# Substitutions in a nanobody against a MIP18 family-like protein

Target, a MIP18 family-like domain-containing protein from Halobacteriales: MNESLDETDVEEAIQNVTHPEIDATLYDLEMINSVSVENDDVEIDVAIPMMGIPPAVKQILRDRLATALEGLVDDPTIEFVQMSDQQRQRFFEMEEENWSGGLEGETSSDSSAPF

Starting binder, a nanobody (VHH): QLQLQESGPGLVKPSETLSLTCTVSGGPVLGLGVRAGWIRQPPGKGLEWIGHIRVWGKTNYEPSLENRVTISVDTSKNQFSLKLSSVTAADTAVYYCARYDEKENVLHRGQGTLVTVSS

The two are predicted to dock like this:
Amino acid sequence: MNESLDETDVEEAIQNVTHPEIDATLYDLEMINSVSVENDDVEIDVAIPMMGIPPAVKQILRDRLATALEGLVDDPTIEFVQMSDQQRQRFFEMEEENWSGGLEGETSSDSSAPF
Amino acid sequence: QLQLQESGPGLVKPSETLSLTCTVSGGPVLGLGVRAGWIRQPPGKGLEWIGHIRVWGKTNYEPSLENRVTISVDTSKNQFSLKLSSVTAADTAVYYCARYDEKENVLHRGQGTLVTVSS
């Protein structure tokens, strides 16, 4: 019997993928709703807080997940779904915490941003 | 060249909702590290920040306006908007839309549109 990929293999490969702006993993942000694997096909449902996010930004998420899966999965299917209200609340709390918390060791303190 | 243009009614009756749209050309309305939002200048006063929205949908509003303001985005039209409910004469101002790119430290601002709250 040939060894086959399962959901755990995919989950382990992507567990440390981080958000492009927030110092947190996609799992910590509750952005990974589900992973399903059928022999040759991997599908990951990614929850996002707003469906109107620009396509280029969605592509960044696809690219990060695909990179984490190199050598394991050739062409994962990434589907975007709307976060529940509870997921959105958690996401925004993490965004606020990690903009401050993730930058506490950074010296960039330019709060004089013109906007 | 990225440009912003406000549109919407210049006259709003008291207690109604002020509604403005900002159309962005020459670049995307939002992206990583970008804030799109609104500021205003009441007659004879300085600029007042109203709020902004980031690419992931998080909004931040001036606390004194928070209960009356909504900023939203429509990426398919490359626009973002302001709704300010229950307006009074104190809301009469020139309203500017603005787009700030944190990574480049570049601000683009519209020409401004006067909104008068009057019966």
């Amino acid at each position: 019997m040939n060894e086959s990929l399962d959901e755990t293999d995919v989950e382990e490969a992507i567990q440390n993928v981080t958000h492009p702006e927030i110092d947190a993993t996609l799992y910590d942000l509750e952005m990974i709703n589900s992973v399903s694997v059928e022999n040759d096909d991997v599908e990951i449902d990614v929850a996002i807080p707003m469906m109107g996010i620009p396509p280029a930004v969605k592509q960044i998420l696809r690219d990060r997940l695909a990179t984490a899966l190199e050598g394991l999965v050739d062409d994962p299917t990434i589907e975007f779904v709307q976060m529940s209200d509870q997921q959105r609340q958690r996401f925004f709390e993490m965004e606020e915490e990690n903009w401050s918390g993730g930058l506490e060791g950074e010296t960039s303190s330019d709060s004089s941003a013109p906007f | 060249q990225l440009q912003l243009q406000e549109s919407g009614p210049g006259l709003v009756k008291p207690s109604e909702t002020l509604s403005l749209t900002c159309t962005v050309s020459g670049g995307p309305v939002l992206g990583l590290g970008v804030r799109a939002g609104w500021i205003r200048q009441p007659p004879g006063k300085g600029l007042e920040w109203i709020g902004h929205i980031r690419v992931w949908g998080k909004t931040n509003y001036e606390p004194s306006l928070e209960n009356r303001v909504t900023i939203s985005v429509d990426t398919s039209k490359n626009q973002f908007s302001l709704k300010l409910s229950s307006v009074t004469a104190a809301d009469t101002a020139v309203y500017y839309c603005a787009r700030y790119d944190e990574k480049e430290n570049v601000l683009h601002r519209g020409q401004g549109t006067l909104v008068t709250v009057s019966s």

Residues are numbered sequentially along each chain, not by an antibody scheme. All structures and binding effects described here were inferred by computation, not observed.

The site had three parts. A largely nonpolar patch, including target Pro20, Pro49, Ile53, Val57 and Phe91, received binder Leu32 (CDR1) and Trp56 (CDR2), while target Glu21 accepted hydrogen bonds from the binder's Trp56 and Gly33 backbone. A target helix bearing Phe92, Glu95, Glu96 and Trp99 met binder Lys58. The target's terminal Phe115 lay among binder Arg35, Trp49, His52, Tyr100 and their neighbours.

## Mutant 1: K58H and N60K

Compared with the starting binder, K58H and N60K in CDR2 produced tighter predicted binding. Binder Lys60 took over the salt bridge from Lys58 to target Glu96, which Asn60 had only grazed. His58 stayed against target Phe92 and hydrogen-bonded to Glu95, which also gained a salt bridge with binder Arg54. Engaging both glutamates probably helped, and both substitutions were carried forward.

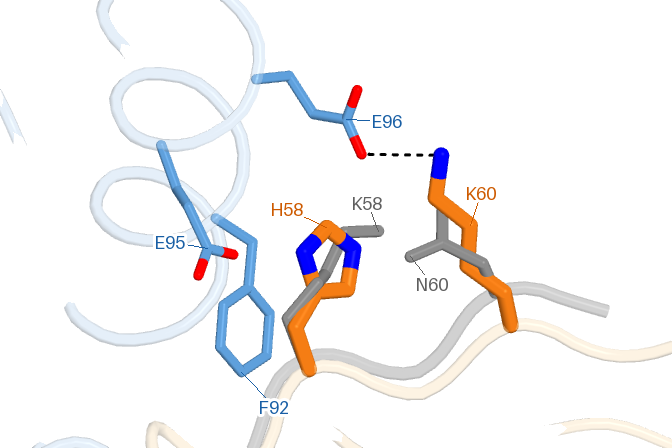
K58H and N60K, with old side chains gray, new ones orange, and target Phe92, Glu95 and Glu96 blue. In every panel, a dashed line is a polar contact in that particular model; the text counts only contacts that most of the models share.

## Mutant 2: L32Y and H58F

With L32Y and H58F included, the binder was expected to fall far short of the best design so far. It could not be placed reliably on the target. Tyrosine may have crowded leucine's place by target Pro20 and Val57, and phenylalanine cannot reproduce histidine's hydrogen bond to target Glu95.

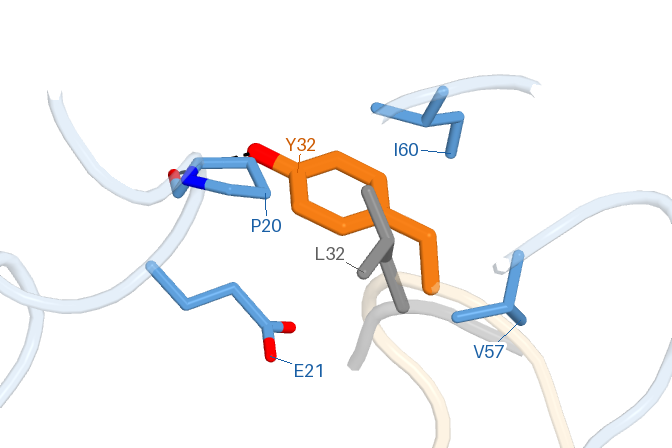
L32Y beside target Pro20, Glu21, Val57 and Ile60.

## Mutant 3: A36S and G37Y

After A36S and G37Y in CDR1, the modelled interaction was about as strong as before. Both original residues had skimmed target Phe115. Ser36 made no lasting contact, whereas Tyr37 met target Pro114 and Phe115 and hydrogen-bonded to Glu106. However, the pose shifted and binder Arg35 and His52 lost Phe115, apparently offsetting the gain. Neither substitution was kept.

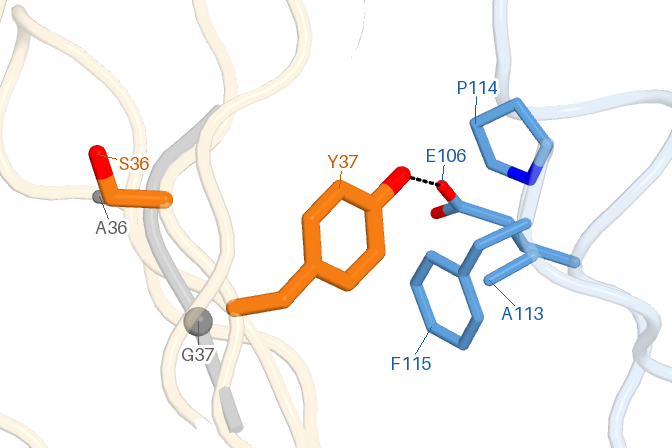
A36S and G37Y near target Glu106, Pro114 and Phe115, with the old binder laid onto the new pose.

## Mutant 4: L32F and A36F

L32F and A36F produced far looser predicted binding than the best design so far. No dependable complex emerged. Both put large rings into CDR1, one at the target's nonpolar patch and one near its Phe115, so crowding at either was possible.

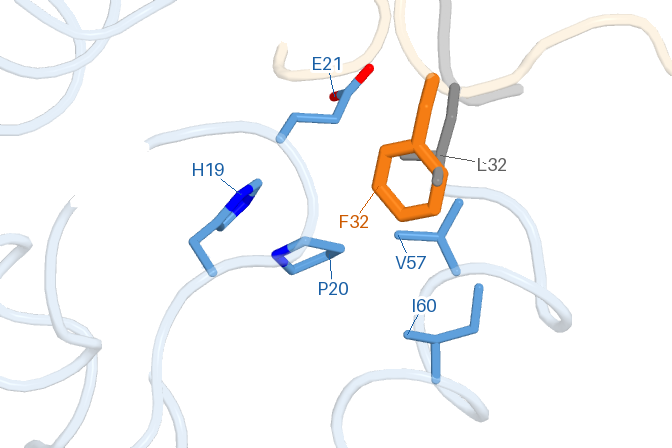
L32F beside target His19, Pro20, Glu21, Val57 and Ile60.

## Mutant 5: H58K and K103R

Carrying H58K and K103R, the binder was predicted to underperform the best design so far. Binder Lys58 reclaimed target Glu96, but histidine's hydrogen bond to Glu95 and the salt bridge from binder Lys60 disappeared, suggesting that two lysines competed for one carboxylate. In CDR3, Arg103 remained peripheral, like the lysine before it.

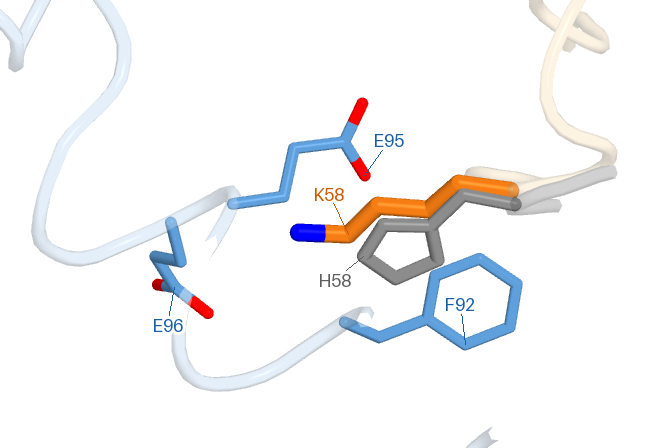
H58K with target Phe92, Glu95 and Glu96.

## Mutant 6: G33K and W56L

Due to G33K and W56L, the computed interaction was severely undermined, leaving no trustworthy pose. Leucine lacks both the broad ring with which Trp56 covered the nonpolar patch and the NH that bonded to target Glu21. Lysine may also have disturbed the binder backbone that reached the same glutamate.

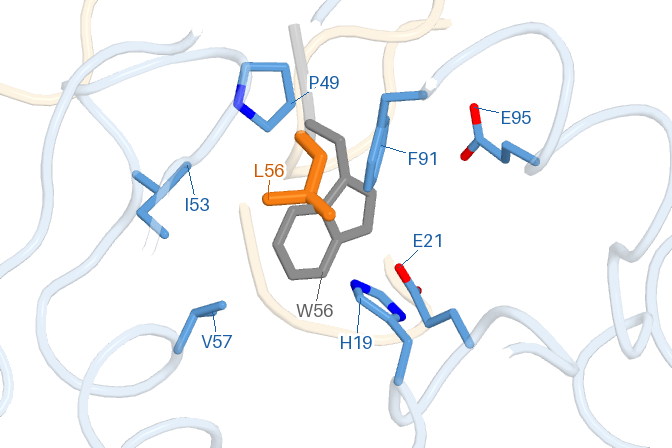
W56L among target His19, Glu21, Pro49, Ile53, Val57 and Phe91.

## Mutant 7: L32K and R35W

Against the best design so far, L32K and R35W gave much weaker predicted binding. The binder's placement was uncertain. Lysine brought charge to a mostly nonpolar contact, while tryptophan replaced an arginine that had hydrogen-bonded to the backbone of target Phe115; either could have been responsible.

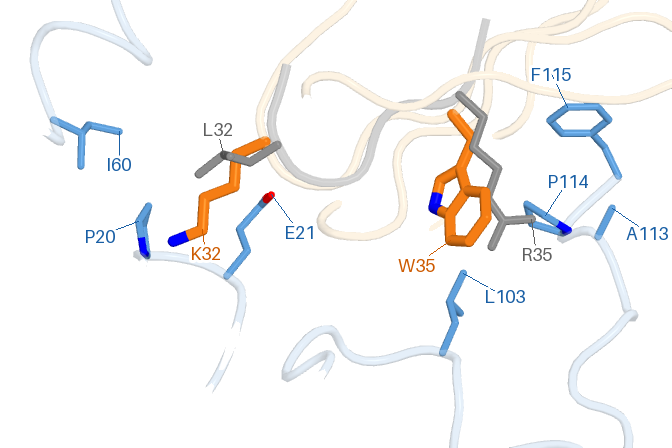
L32K and R35W with target Pro20, Glu21, Ile60, Pro114 and Phe115.

## Mutant 8: L32R and R35V

With L32R and R35V, the binder was expected to trail the best design so far by a wide margin. Again no reliable arrangement was found. Arginine may have suited the nonpolar patch poorly despite nearby target Glu21, and valine's side chain could offer target Phe115 no hydrogen bond.

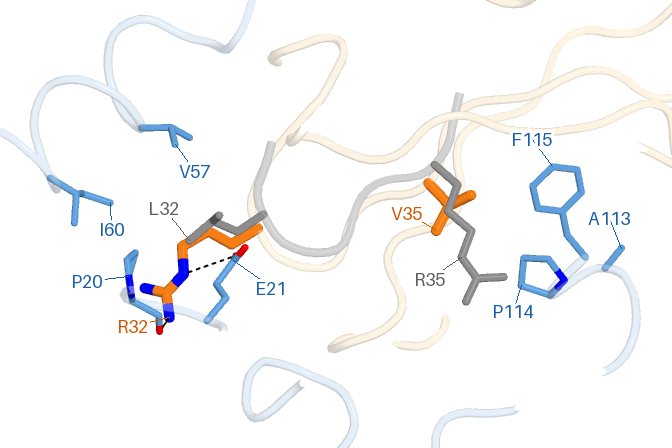
L32R and R35V with target Pro20, Glu21, Val57 and Phe115.

## Mutant 9: R35L and E102L

R35L and E102L left the modelled binding strength essentially undisturbed. Binder Leu35 gave up arginine's hydrogen bond but rested against target Pro114 and Phe115, and Leu102 in CDR3 made fuller contact with target Trp99. Meanwhile, binder His58 lost target Glu96 and binder Tyr100 lost target Pro114. Gains and losses seemed to cancel, and the pair was not retained.

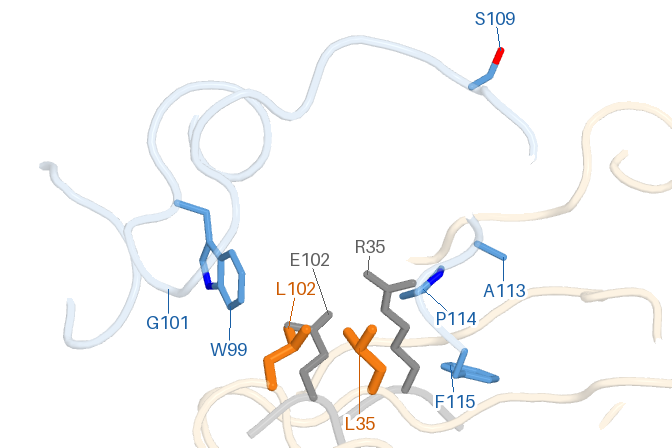
R35L and E102L near target Trp99, Pro114 and Phe115.

## Mutant 10: G33D and R54T

G33D and R54T produced tighter predicted binding than the best design so far. In a shifted pose, binder Thr54 replaced the salt bridge to target Glu95 with a hydrogen bond and, together with His58, reached target Trp99. Binder Asp33 kept the backbone hydrogen bond to target Glu21 but brought two negative charges close, and Leu32 and Arg35 each lost contacts. This mixed picture did not clearly explain the gain. Both substitutions were carried forward.

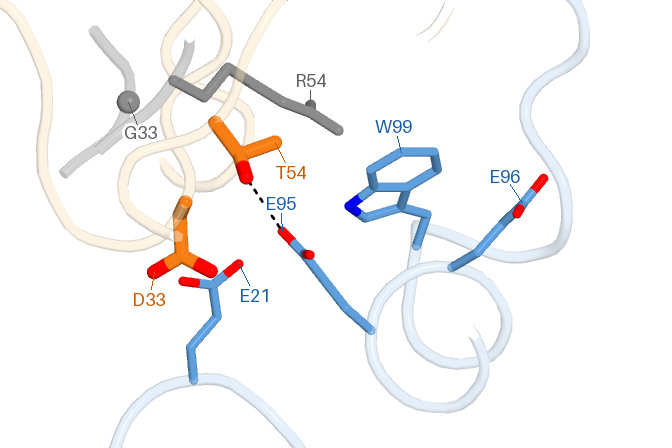
G33D and R54T with target Glu21, Glu95, Glu96 and Trp99.

## Mutant 11: L32I and R35Y

With L32I and R35Y included, the binder was predicted to greatly underperform the best design so far. Ile32 traded target Pro20 for Glu21. Tyr35 hydrogen-bonded to target Trp99, where arginine had simply rested, and reached Pro114 and Phe115. Binder Thr54 and Trp56 both lost target Glu95, however, which may have outweighed these additions.

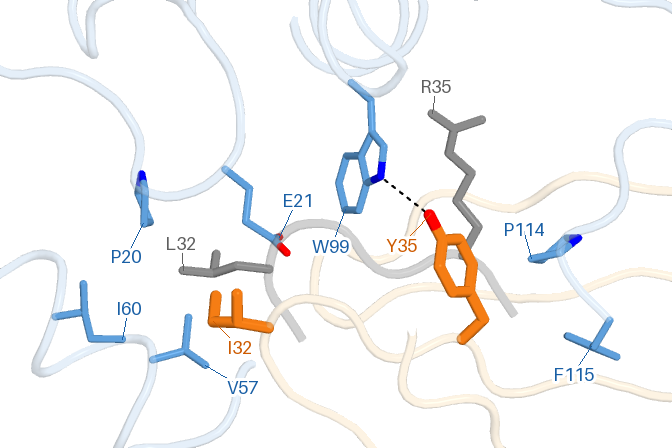
L32I and R35Y with target Pro20, Glu21, Val57, Trp99 and Phe115.

## Mutant 12: L32F and H58L

Owing to L32F and H58L, the computed interaction was weakened. Binder Phe32 added target His19, Glu21 and Ile60 to leucine's contacts, so a ring could fit here in this background. Leu58 lay along the target helix but lost the hydrogen bond to Glu95. Broader packing apparently did not repay that loss, although neither substitution was tested alone.

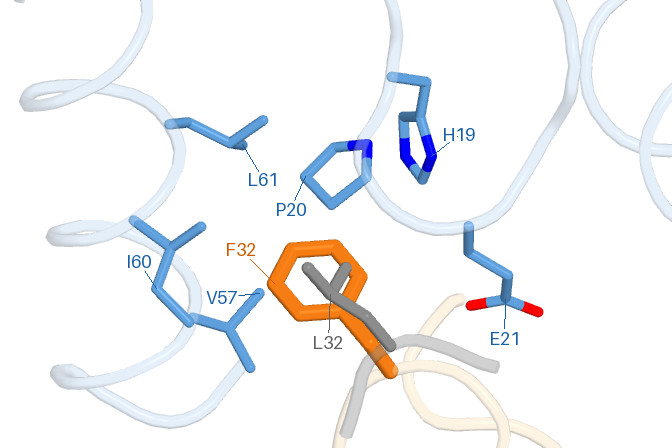
L32F among target His19, Pro20, Glu21, Val57 and Ile60.

## Mutant 13: E102K and L107F

E102K and L107F in CDR3 produced far tighter predicted binding than the best design so far. Binder Glu102 had hydrogen-bonded to target Ser100; Lys102 instead lay against target Trp99 and bonded to its backbone. Phe107 settled onto target Pro114, which leucine had scarcely reached. Binder Arg35 also gained a salt bridge to target Glu96 and recovered its bond to the Phe115 backbone.

The charge reversal plausibly suited this acidic target, and aromatic rings pack well against proline, but their shares could not be separated. Both were carried forward.

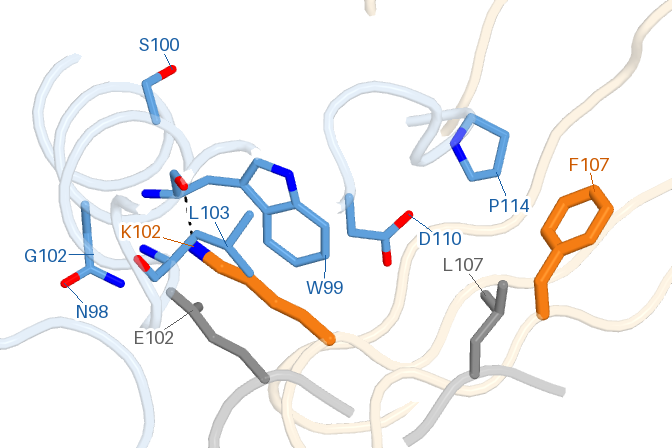
E102K and L107F near target Trp99, Ser100 and Pro114.

## Mutant 14: R35Y and Y100I

Bearing R35Y and Y100I, the binder was expected to bind far less well than the best design so far. Tyr35 hydrogen-bonded to target Trp99 but forfeited arginine's links to Glu96 and Phe115. Ile100 kept target Phe115 while losing Trp99 and Pro114. New contacts with target Leu103, and others from the binder framework, seemingly could not compensate.

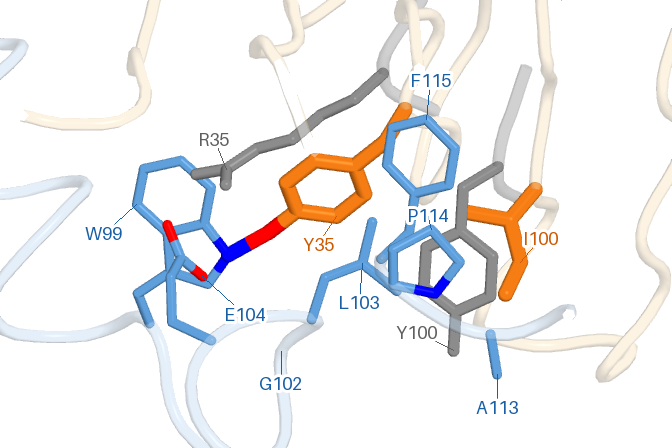
R35Y and Y100I with target Trp99, Leu103, Pro114 and Phe115.

## Mutant 15: V34W and V55D

Due to V34W and V55D, the modelled interaction was sharply undermined. Binder Val34 had brushed target Trp99, and tryptophan found no stable partner. Asp55 stayed against target Pro54 but put another negative charge near Glu21. Repulsion may have contributed to the lost bonds from binder Arg35 and Thr54 to target Glu96, Phe115 and Glu95.

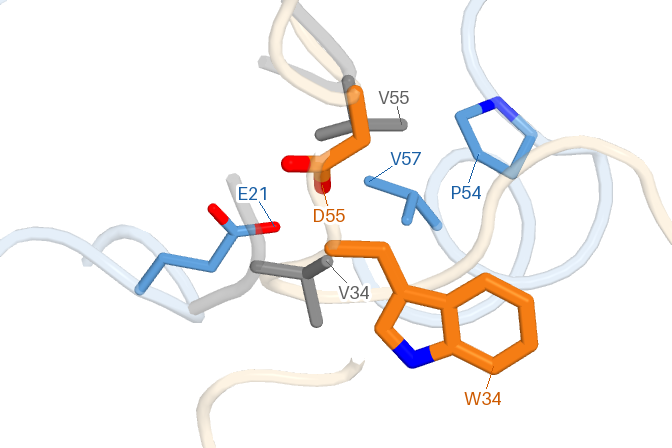
V34W and V55D with target Glu21, Pro54 and Val57.

## Mutant 16: V34Y and W56F

Relative to the best design so far, V34Y and W56F produced much looser predicted binding, with no credible pose. Phe56 remained aromatic but was smaller than tryptophan and could not hydrogen-bond to target Glu21. The bulkier Tyr34 might also have disturbed CDR1.

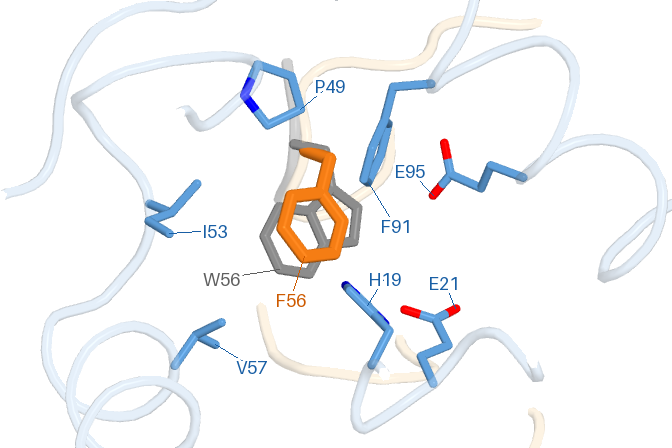
W56F among target His19, Glu21, Pro49, Ile53, Val57 and Phe91.

## Mutant 17: D33A and Y100A

With D33A and Y100A, the binder was predicted to lag behind the best design so far. Ala33 preserved the backbone bond to target Glu21 without the like charge. Ala100 still touched target Trp99 and Phe115 but lost Pro114, and binder Arg35 lost its bond to Phe115. Removing the ring therefore seemed the likelier cost.

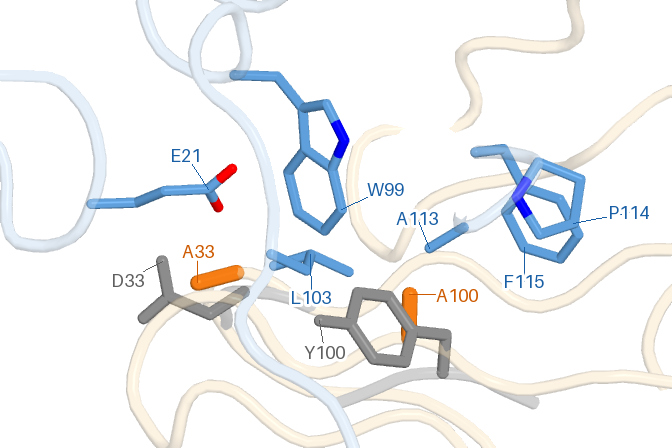
D33A and Y100A with target Glu21, Trp99, Pro114 and Phe115.

## Mutant 18: G57N and K102R

Because of G57N and K102R, the computed interaction was greatly weakened. Asn57 met target Met50 more fully than glycine had, and Arg102 bonded to the backbones of target Glu21 and Asn98 instead of Trp99. Binder Thr54 lost target Glu95, and binder Arg35 its bond to Phe115. Either losing glycine's flexibility or redirecting CDR3 could have strained the interface.

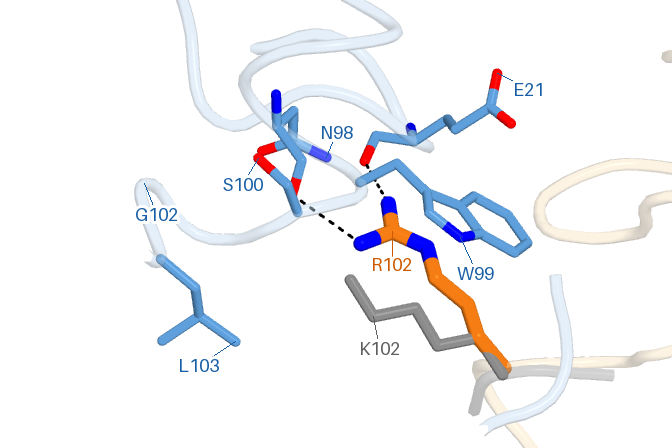
K102R near target Glu21, Asn98 and Trp99.

## The resulting design

The best design overall was mutant 13, combining G33D, R54T, K58H, N60K, E102K and L107F. It had a confidently modelled interface and was predicted to bind far better than the start.

Final sequence: QLQLQESGPGLVKPSETLSLTCTVSGGPVLGLDVRAGWIRQPPGKGLEWIGHITVWGHTKYEPSLENRVTISVDTSKNQFSLKLSSVTAADTAVYYCARYDKKENVFHRGQGTLVTVSS

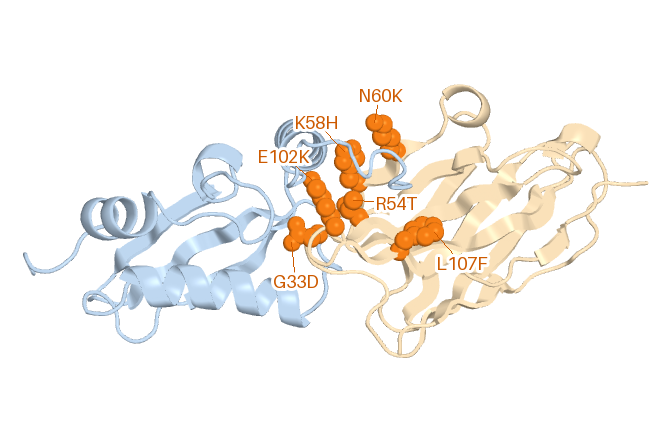
The final complex, with the target pale blue, the binder pale orange, and side chains that differ from the start as orange spheres.

## What this target wants from a binder

Substitutions came in pairs, so preferences at single positions remain inferences. At the nonpolar patch, the predictions favoured binder Trp56, for its broad ring and hydrogen bond to target Glu21, alongside Leu32 and Val55. Every mutant that replaced one of these fared worse.

Along the acidic helix, they favoured a division of labour: hydrogen bonds from binder Thr54 and His58 to target Glu95, and positive charges from binder Lys60 and Arg35 for target Glu96. Around target Trp99, Pro114 and Phe115, they favoured aromatic binder residues at 100 and 107 and lysine at 102, supported by Trp49 and His52.

The predictions argued against lysines at both binder positions 58 and 60, nonpolar residues at 58, an acid at 55, and aromatic rings at 34 or 35. Added contacts were generally a poor exchange for established bonds to target Glu95, Glu96 and Phe115.